Side-chain edits in a minibinder against a universal stress protein

A proline sits in a loop just ahead of a hydrophobic strand on our target, a universal stress protein from Methanomicrobia. With a rigid, nonpolar ring and no backbone NH to donate, it lies in a site that mixes greasy side chains, charges and exposed backbone.

The target sequence: MTNSKLFEKILIATDGSEKNKSAVEEAVKIARACGSTVYAVYVMDESLMKSAVEVPIAENLYRRIRDEGEEAVNRVKESAQGVNLETFILSGRPARVITEFAEQKAVDLIVVGTQGKSGIERFLLGSVADEVIRNADCPVLAIKSRK

The starting minibinder, 94 residues long: SPNDGEIVVLDPPNKYLVPIVEAIKKGRNKDKYYPVVEVAKLMIRYFKGKLTLEEVLKKLRELGITKEDLKEVKKYFKKAPKYSKLLEELIKRV

Folding the sequences together gives this model.
């Protein structure tokens, strides 16, 4: 049997936090070993933007979230030198966007951190990671930072 | 303590792929693991109702995955009755 690539397409979900850094590093390491294309995805959580009721406040919040997304994907780009990388800033419910995007791109592996920005330590998995694991059509690796 | 990241996956079949990912990161032969990962992907889709058994069999044949490949894959899922039973049926029919 001829096999060109294992894990040809990898999705890394990034939120730019220190707790997510280990997930990014693991995805890049796998991608280097396999010669993968990496999709770095940041999702602007729509629930955060709905909390703003006044237009000037909503526009400021949107811009801050967008800037965070650009910083997050740029950090992945800096970590992934030499890797075939594409970056995406998307909007919606994070786990849904991640799993739907993975399906659309025919992703072979999803890599997520176990905790988001909230970092609730009493749970082994954050709600986004848990939902991605349950709903994805492909293998999912959840990575926990040791810090 | 090892590197800064720890793989934490509780849900089959993802749990059974962890040793493969670790081996790949150490530069081990990737060709050995391709059938295991591809079959796992098909089984995930089968149990989610996105593929019928016949569609799984067709995809296995298109990928060139043989009966002997499936027997090797089954070793990785010995402790997963649901997946092991599906693999027995696939072995019989492929």
């Amino acid at each position: 049997m001829t096999n060109s690539k294992l894990f040809e397409k990898i999705l890394i979900a990034t939120d730019g936090s220190e707790k997510n850094k280990s997930a990014v590093e693991e995805a890049v390491k796998i991608a280097r070993a396999c010669g993968s294309t990496v999709y770095a995805v940041y999702v602007m959580d729509e629930s955060l933007m709905k909390s703003a009721v006044e237009v000037p406040i909503a526009e400021n919040l949107y811009r801050r979230i967008r800037d965070e997304g650009e910083e997050a994907v740029n950090r992945v780009k800096e970590s992934a030198q030499g890797v075939n990388l594409e970056t995406f800033i998307l909007s919606g419910r994070p786990a849904r966007v991640i799993t739907e995007f993975a399906e659309q791109k025919a992703v072979d592996l999803i890599v997520v951190g176990t905790q988001g920005k909230s970092g609730i330590e009493r749970f082994l998995l954050g709600s986004v990671a848990d939902e991605v694991i349950r709903n994805a059509d492909c293998p999912v690796l959840a990575i926990k930072s040791r810090k | 303590s090892p590197n800064d990241g720890e793989i934490v996956v509780l849900d089959p079949p993802n749990k059974y792929l962890v040793p493969i990912v670790e081996a790949i990161k150490k530069g081990r032969n990737k060709d050995k693991y391709y059938p295991v990962v591809e079959v796992a992907k098909l089984m995930i889709r089968y149990f989610k109702g996105k593929l019928t058994l016949e569609e799984v069999l067709k995809k296995l044949r298109e990928l060139g995955i043989t009966k002997e490949d499936l027997k090797e894959v089954k070793k990785y899922f010995k402790k997963a009755p649901k997946y092991s039973k599906l693999l027995e049926e696939l072995i019989k029919r492929v």

That proline is target P139. The binder's first two helices cover it and the patch around target L6, F7 and L141, while the binder's opening loop pairs with the backbone of target A142 and K144. All structures here are predicted, and every verdict on binding is computed from them rather than measured. Each round edits the parent sequence, meaning the best binder so far.

Q: Does V8->Q leave binding intact?

A: Yes, predicted binding is essentially untouched. Glutamine in this opening-loop position loses valine's packing against target T114 and L124 but still meets target K144. The backbone hydrogen bond to target A142 survives, which may explain the tolerance. The parent sequence keeps valine.

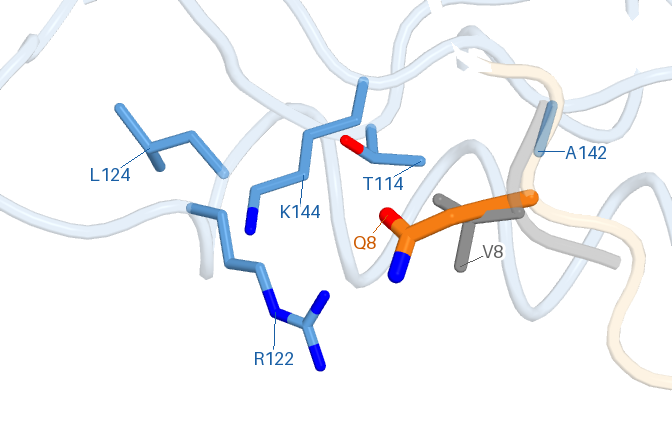
V8->Q near target T114, L124, A142 and K144, with the old side chain gray, the new one orange and target residues blue. Dashes in these pictures mark polar contacts in a single prediction; the discussion ignores those that don't recur across predictions.

Q: Would you keep the I7->N + D31->Y + L63->Y variant or drop it?

A: Drop it; predicted binding suffers badly, and the binder cannot be placed reliably. Binder I7 rests against target I143 in the parent sequence, so polar asparagine may spoil a hydrophobic contact. Binder D31 and L63, in the second and third helices, have no steady target partner, but neither edit can be cleared of blame.

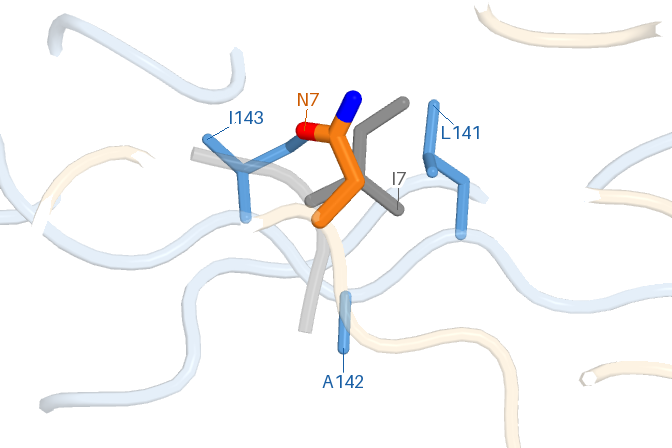
I7->N beside target L141, A142 and I143.

Q: Should I expect S1->D to boost binding?

A: No, expect no real change. The binder's first residue only grazes target R146 as serine, and aspartate finds no lasting partner despite its complementary charge. The edit is left behind.

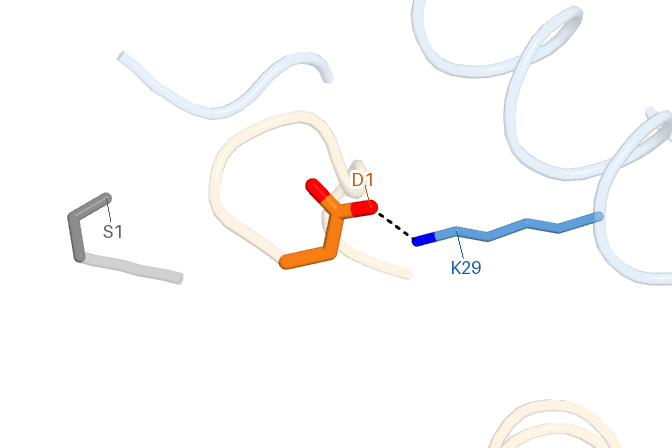
S1->D near target K29, with the old binder laid onto the new pose.

Q: Does D31->S leave binding intact?

A: No, it severely impairs predicted binding and leaves no trustworthy model of the complex. Contacts don't explain this, since binder D31 has no steady hold on the target here. The aspartate, which stays, may support the binder's own structure.

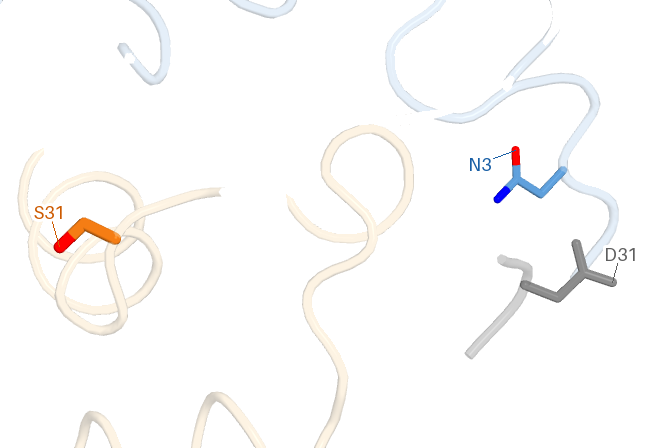
D31->S near target N3, with the variant laid onto the earlier design's pose.

Q: Would you keep the R45->H variant or drop it?

A: Drop it; modelled binding suffers. From the second helix, both side chains hydrogen-bond to the backbone of target D137, and histidine adds packing there, so the contacts offer no clear cause. Arginine's positive charge may simply suit this acidic neighbourhood better.

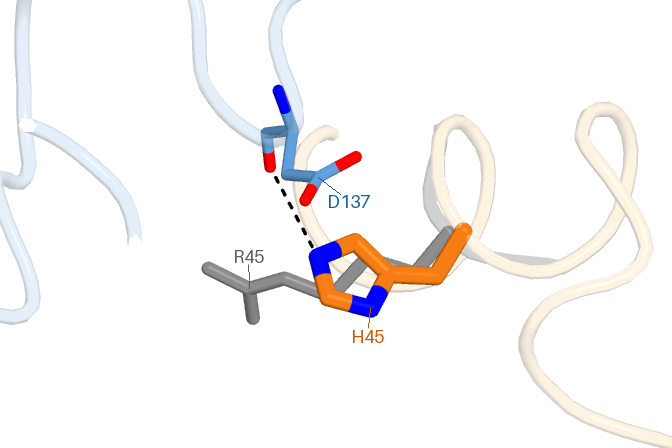
R45->H next to target D137.

Q: Should I expect D4->H + K30->L to boost binding?

A: Yes, a boost is predicted, and both loop edits join the parent sequence. Histidine removes a negative charge near target E25 and leans on target R146. Leucine trades lysine's contacts with target A33 and C34 for packing against target L6. Less repulsion and a better hydrophobic match are both plausible, and this round cannot separate them.

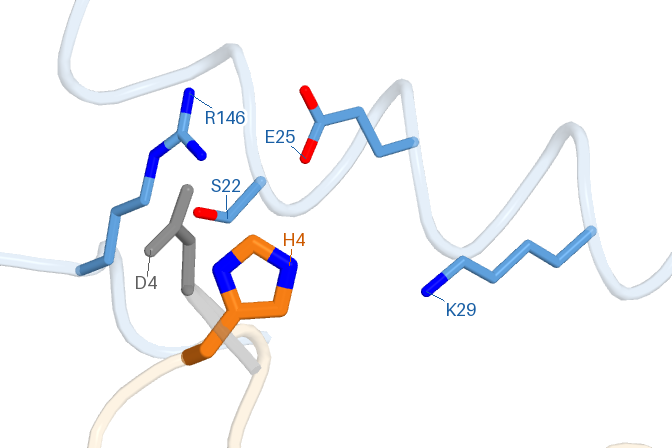
D4->H among target S22, E25, K29 and R146.

Q: Does Y34->W + I44->M leave binding intact?

A: No, it impairs predicted binding, so neither second-helix edit is kept. Tryptophan settles against target L6, which tyrosine only brushes, and methionine covers target D137, C138 and P139 as isoleucine does. Binder R45 loses its hydrogen bond to the backbone of target D137, hinting at a disturbed fit along this helix.

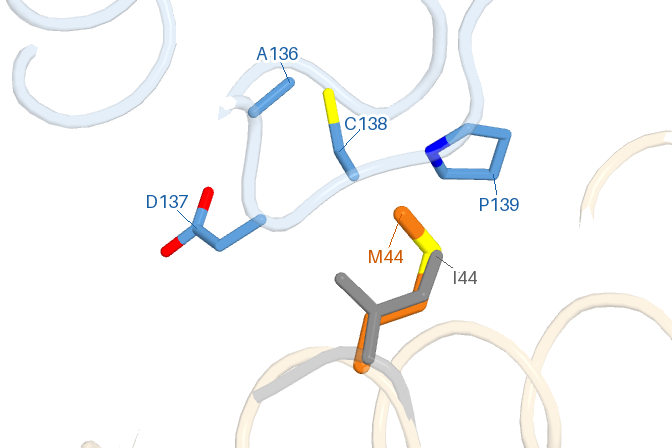
I44->M beside target A136, D137, C138 and P139.

Q: Would you keep the N14->F + D69->E + A80->D variant or drop it?

A: Drop it; computed binding suffers greatly. Binder N14, in the first helix, hydrogen-bonds to the backbone of target V140. Phenylalanine touches target I133, P139 and V140 but cannot supply that bond. Binder positions 69 and 80 make no steady target contact before or after, so the lost bond is the leading suspect, though an unproven one.

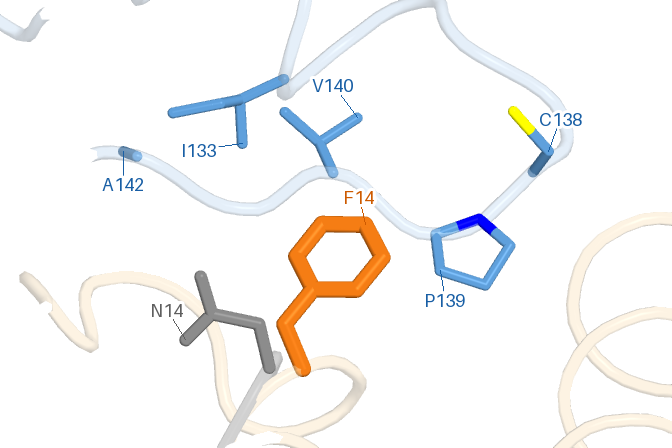
N14->F among target I133, P139 and V140.

Q: Should I expect Y16->R + K25->T to boost binding?

A: No, expect a steep decline, with no dependable placement of the binder. In the parent sequence's first helix, Y16 lies against target P139 and K25 forms a salt bridge with target E26. The edits put a charge where the ring was and remove the bridging lysine. Either could hurt, and both are discarded.

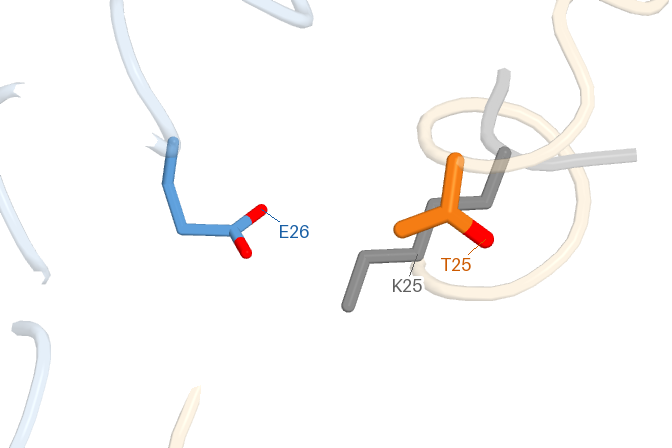
K25->T next to target E26.

Q: Does E6->Q + I24->F + R45->Y leave binding intact?

A: No, modelled binding is heavily impaired, and the parent sequence stands. Glutamine preserves the backbone pairing with target K144. Phenylalanine reaches from the first helix past target I30 to A33 and C34, while tyrosine touches target D137 without arginine's hydrogen bond. Losing arginine fits the earlier histidine result, but the other edits may contribute.

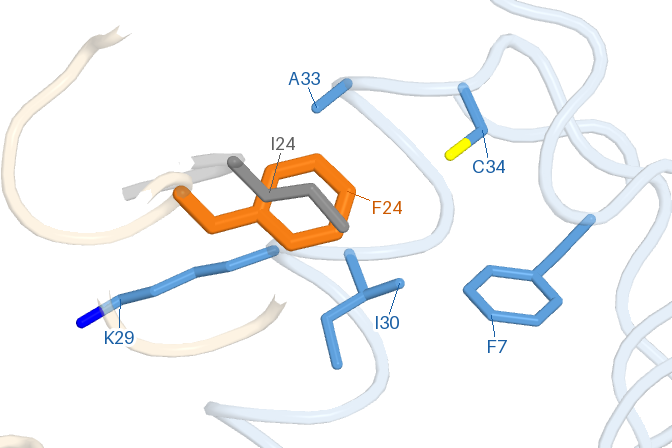
I24->F among target F7, K29, I30, A33 and C34.

Q: Would you keep the Y16->M variant or drop it?

A: Keep it; predicted binding improves, and methionine enters the parent sequence. It still lies against target P139, while neighbouring binder L17 gains contact with target F7 and L109. A flexible, nonpolar side chain may let the first helix sit more snugly.

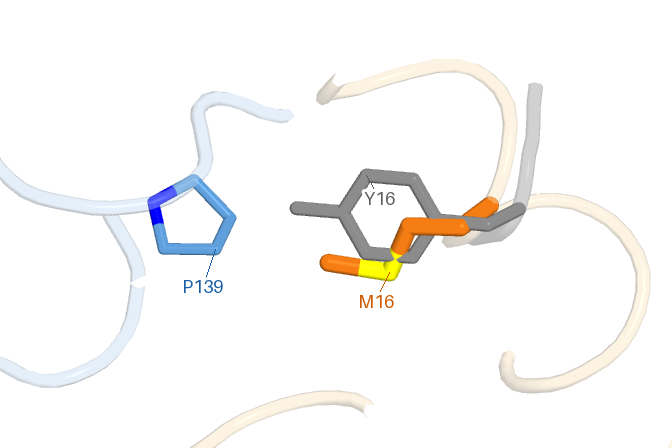
Y16->M beside target P139.

Q: Should I expect D11->R to boost binding?

A: No, expect about the same. Aspartate in the opening loop only skims target I133. Arginine rests against target I133 and R134, but brings positive charge close to the latter. Packing and repulsion may cancel, and the edit is not carried forward.

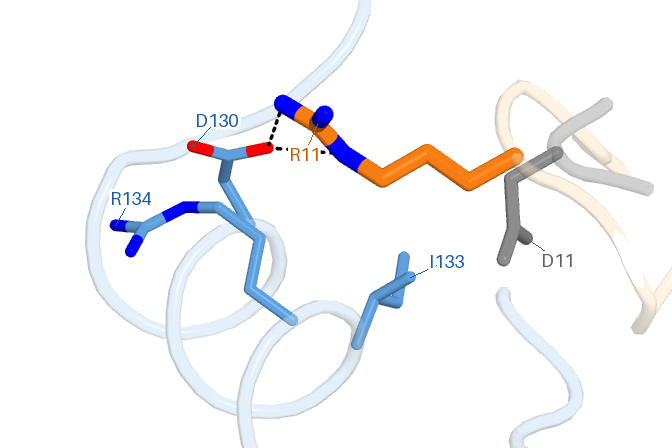
D11->R near target D130, I133 and R134.

Q: Does K25->D + D31->E leave binding intact?

A: Yes, computed binding hardly moves. Aspartate at binder position 25 faces a like charge in target E26 but forms a salt bridge with target K29, which may compensate. Glutamate loses the hydrogen bond that binder D31 now makes to target N3, though it retains the negative charge. The parent sequence is unchanged.

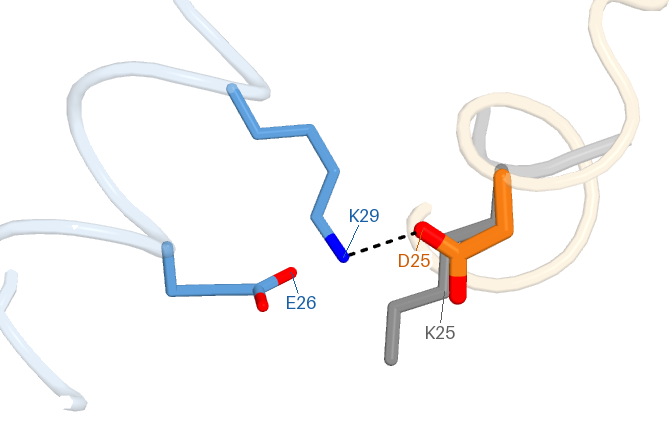
K25->D with target E26 and K29.

Q: Would you keep the M16->F + K25->R + I44->F variant or drop it?

A: Keep it; modelled binding improves, and all three edits pass into the parent sequence. Both phenylalanines meet target P139, and binder F44 also touches target C138, though it lacks isoleucine's contact with target D137. Arginine maintains the salt bridge to target E26 and adds packing against target K29. Aromatic rings often pair well with proline, but no single edit can claim the gain.

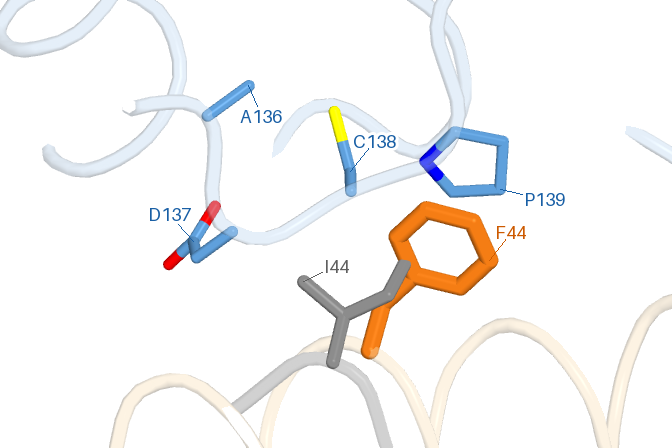
I44->F beside target A136, D137, C138 and P139.

Q: Should I expect V8->L + F16->R + L30->F to boost binding?

A: No, expect a large decline, so these edits are dropped. Leucine holds the backbone bond to target A142 but lets go of target T114 and K144. Phenylalanine stays on target L6 and swaps target S4 for A33 and C34. Arginine loses touch with target P139. Both variants with arginine at binder position 16 fare very poorly, which casts suspicion on it without isolating it.

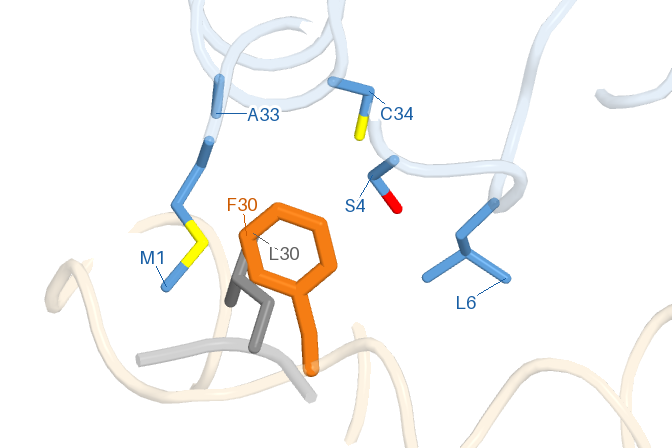
L30->F among target S4, L6, A33 and C34.

The best design overall carries D4->H + Y16->F + K25->R + K30->L + I44->F. It is predicted to bind far better than the start, with a confidently modelled interface.

Its sequence: SPNHGEIVVLDPPNKFLVPIVEAIRKGRNLDKYYPVVEVAKLMFRYFKGKLTLEEVLKKLRELGITKEDLKEVKKYFKKAPKYSKLLEELIKRV

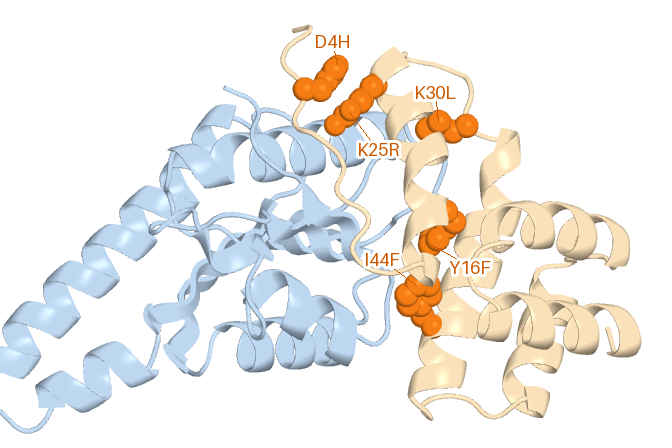
The final complex, with the target pale blue, the binder pale orange and side chains that differ from the start as orange spheres.

For this target, the predictions favor nonpolar cover over P139, supplied by binder F16, L17 and F44. Methionine beats tyrosine at position 16, and phenylalanines at 16 and 44 belong to the best combination. Binder L17, V21, L30 and V37 extend the hydrophobic surface across target L6, F7 and L141, with binder I24 against target I30.

Around that core, they favor hydrogen bonds to the target's backbone, from the main chain of binder positions 6 and 8 and the side chains of binder N14, R45 and K48. At the rim, binder R25, K41 and K50 meet target E26, D108 and E103 with opposite charges, and histidine replaces the acid near target E25. Position 25 has some latitude, since an acid there can pair with target K29.

The clearest edits to avoid are D31->S and R45->H, each of which lowers predicted binding alone, so an acid at binder position 31 and arginine at 45 look safest. Arginine at binder position 16, phenylalanine at 14 and asparagine at 7 also look risky, although each appears only alongside other edits.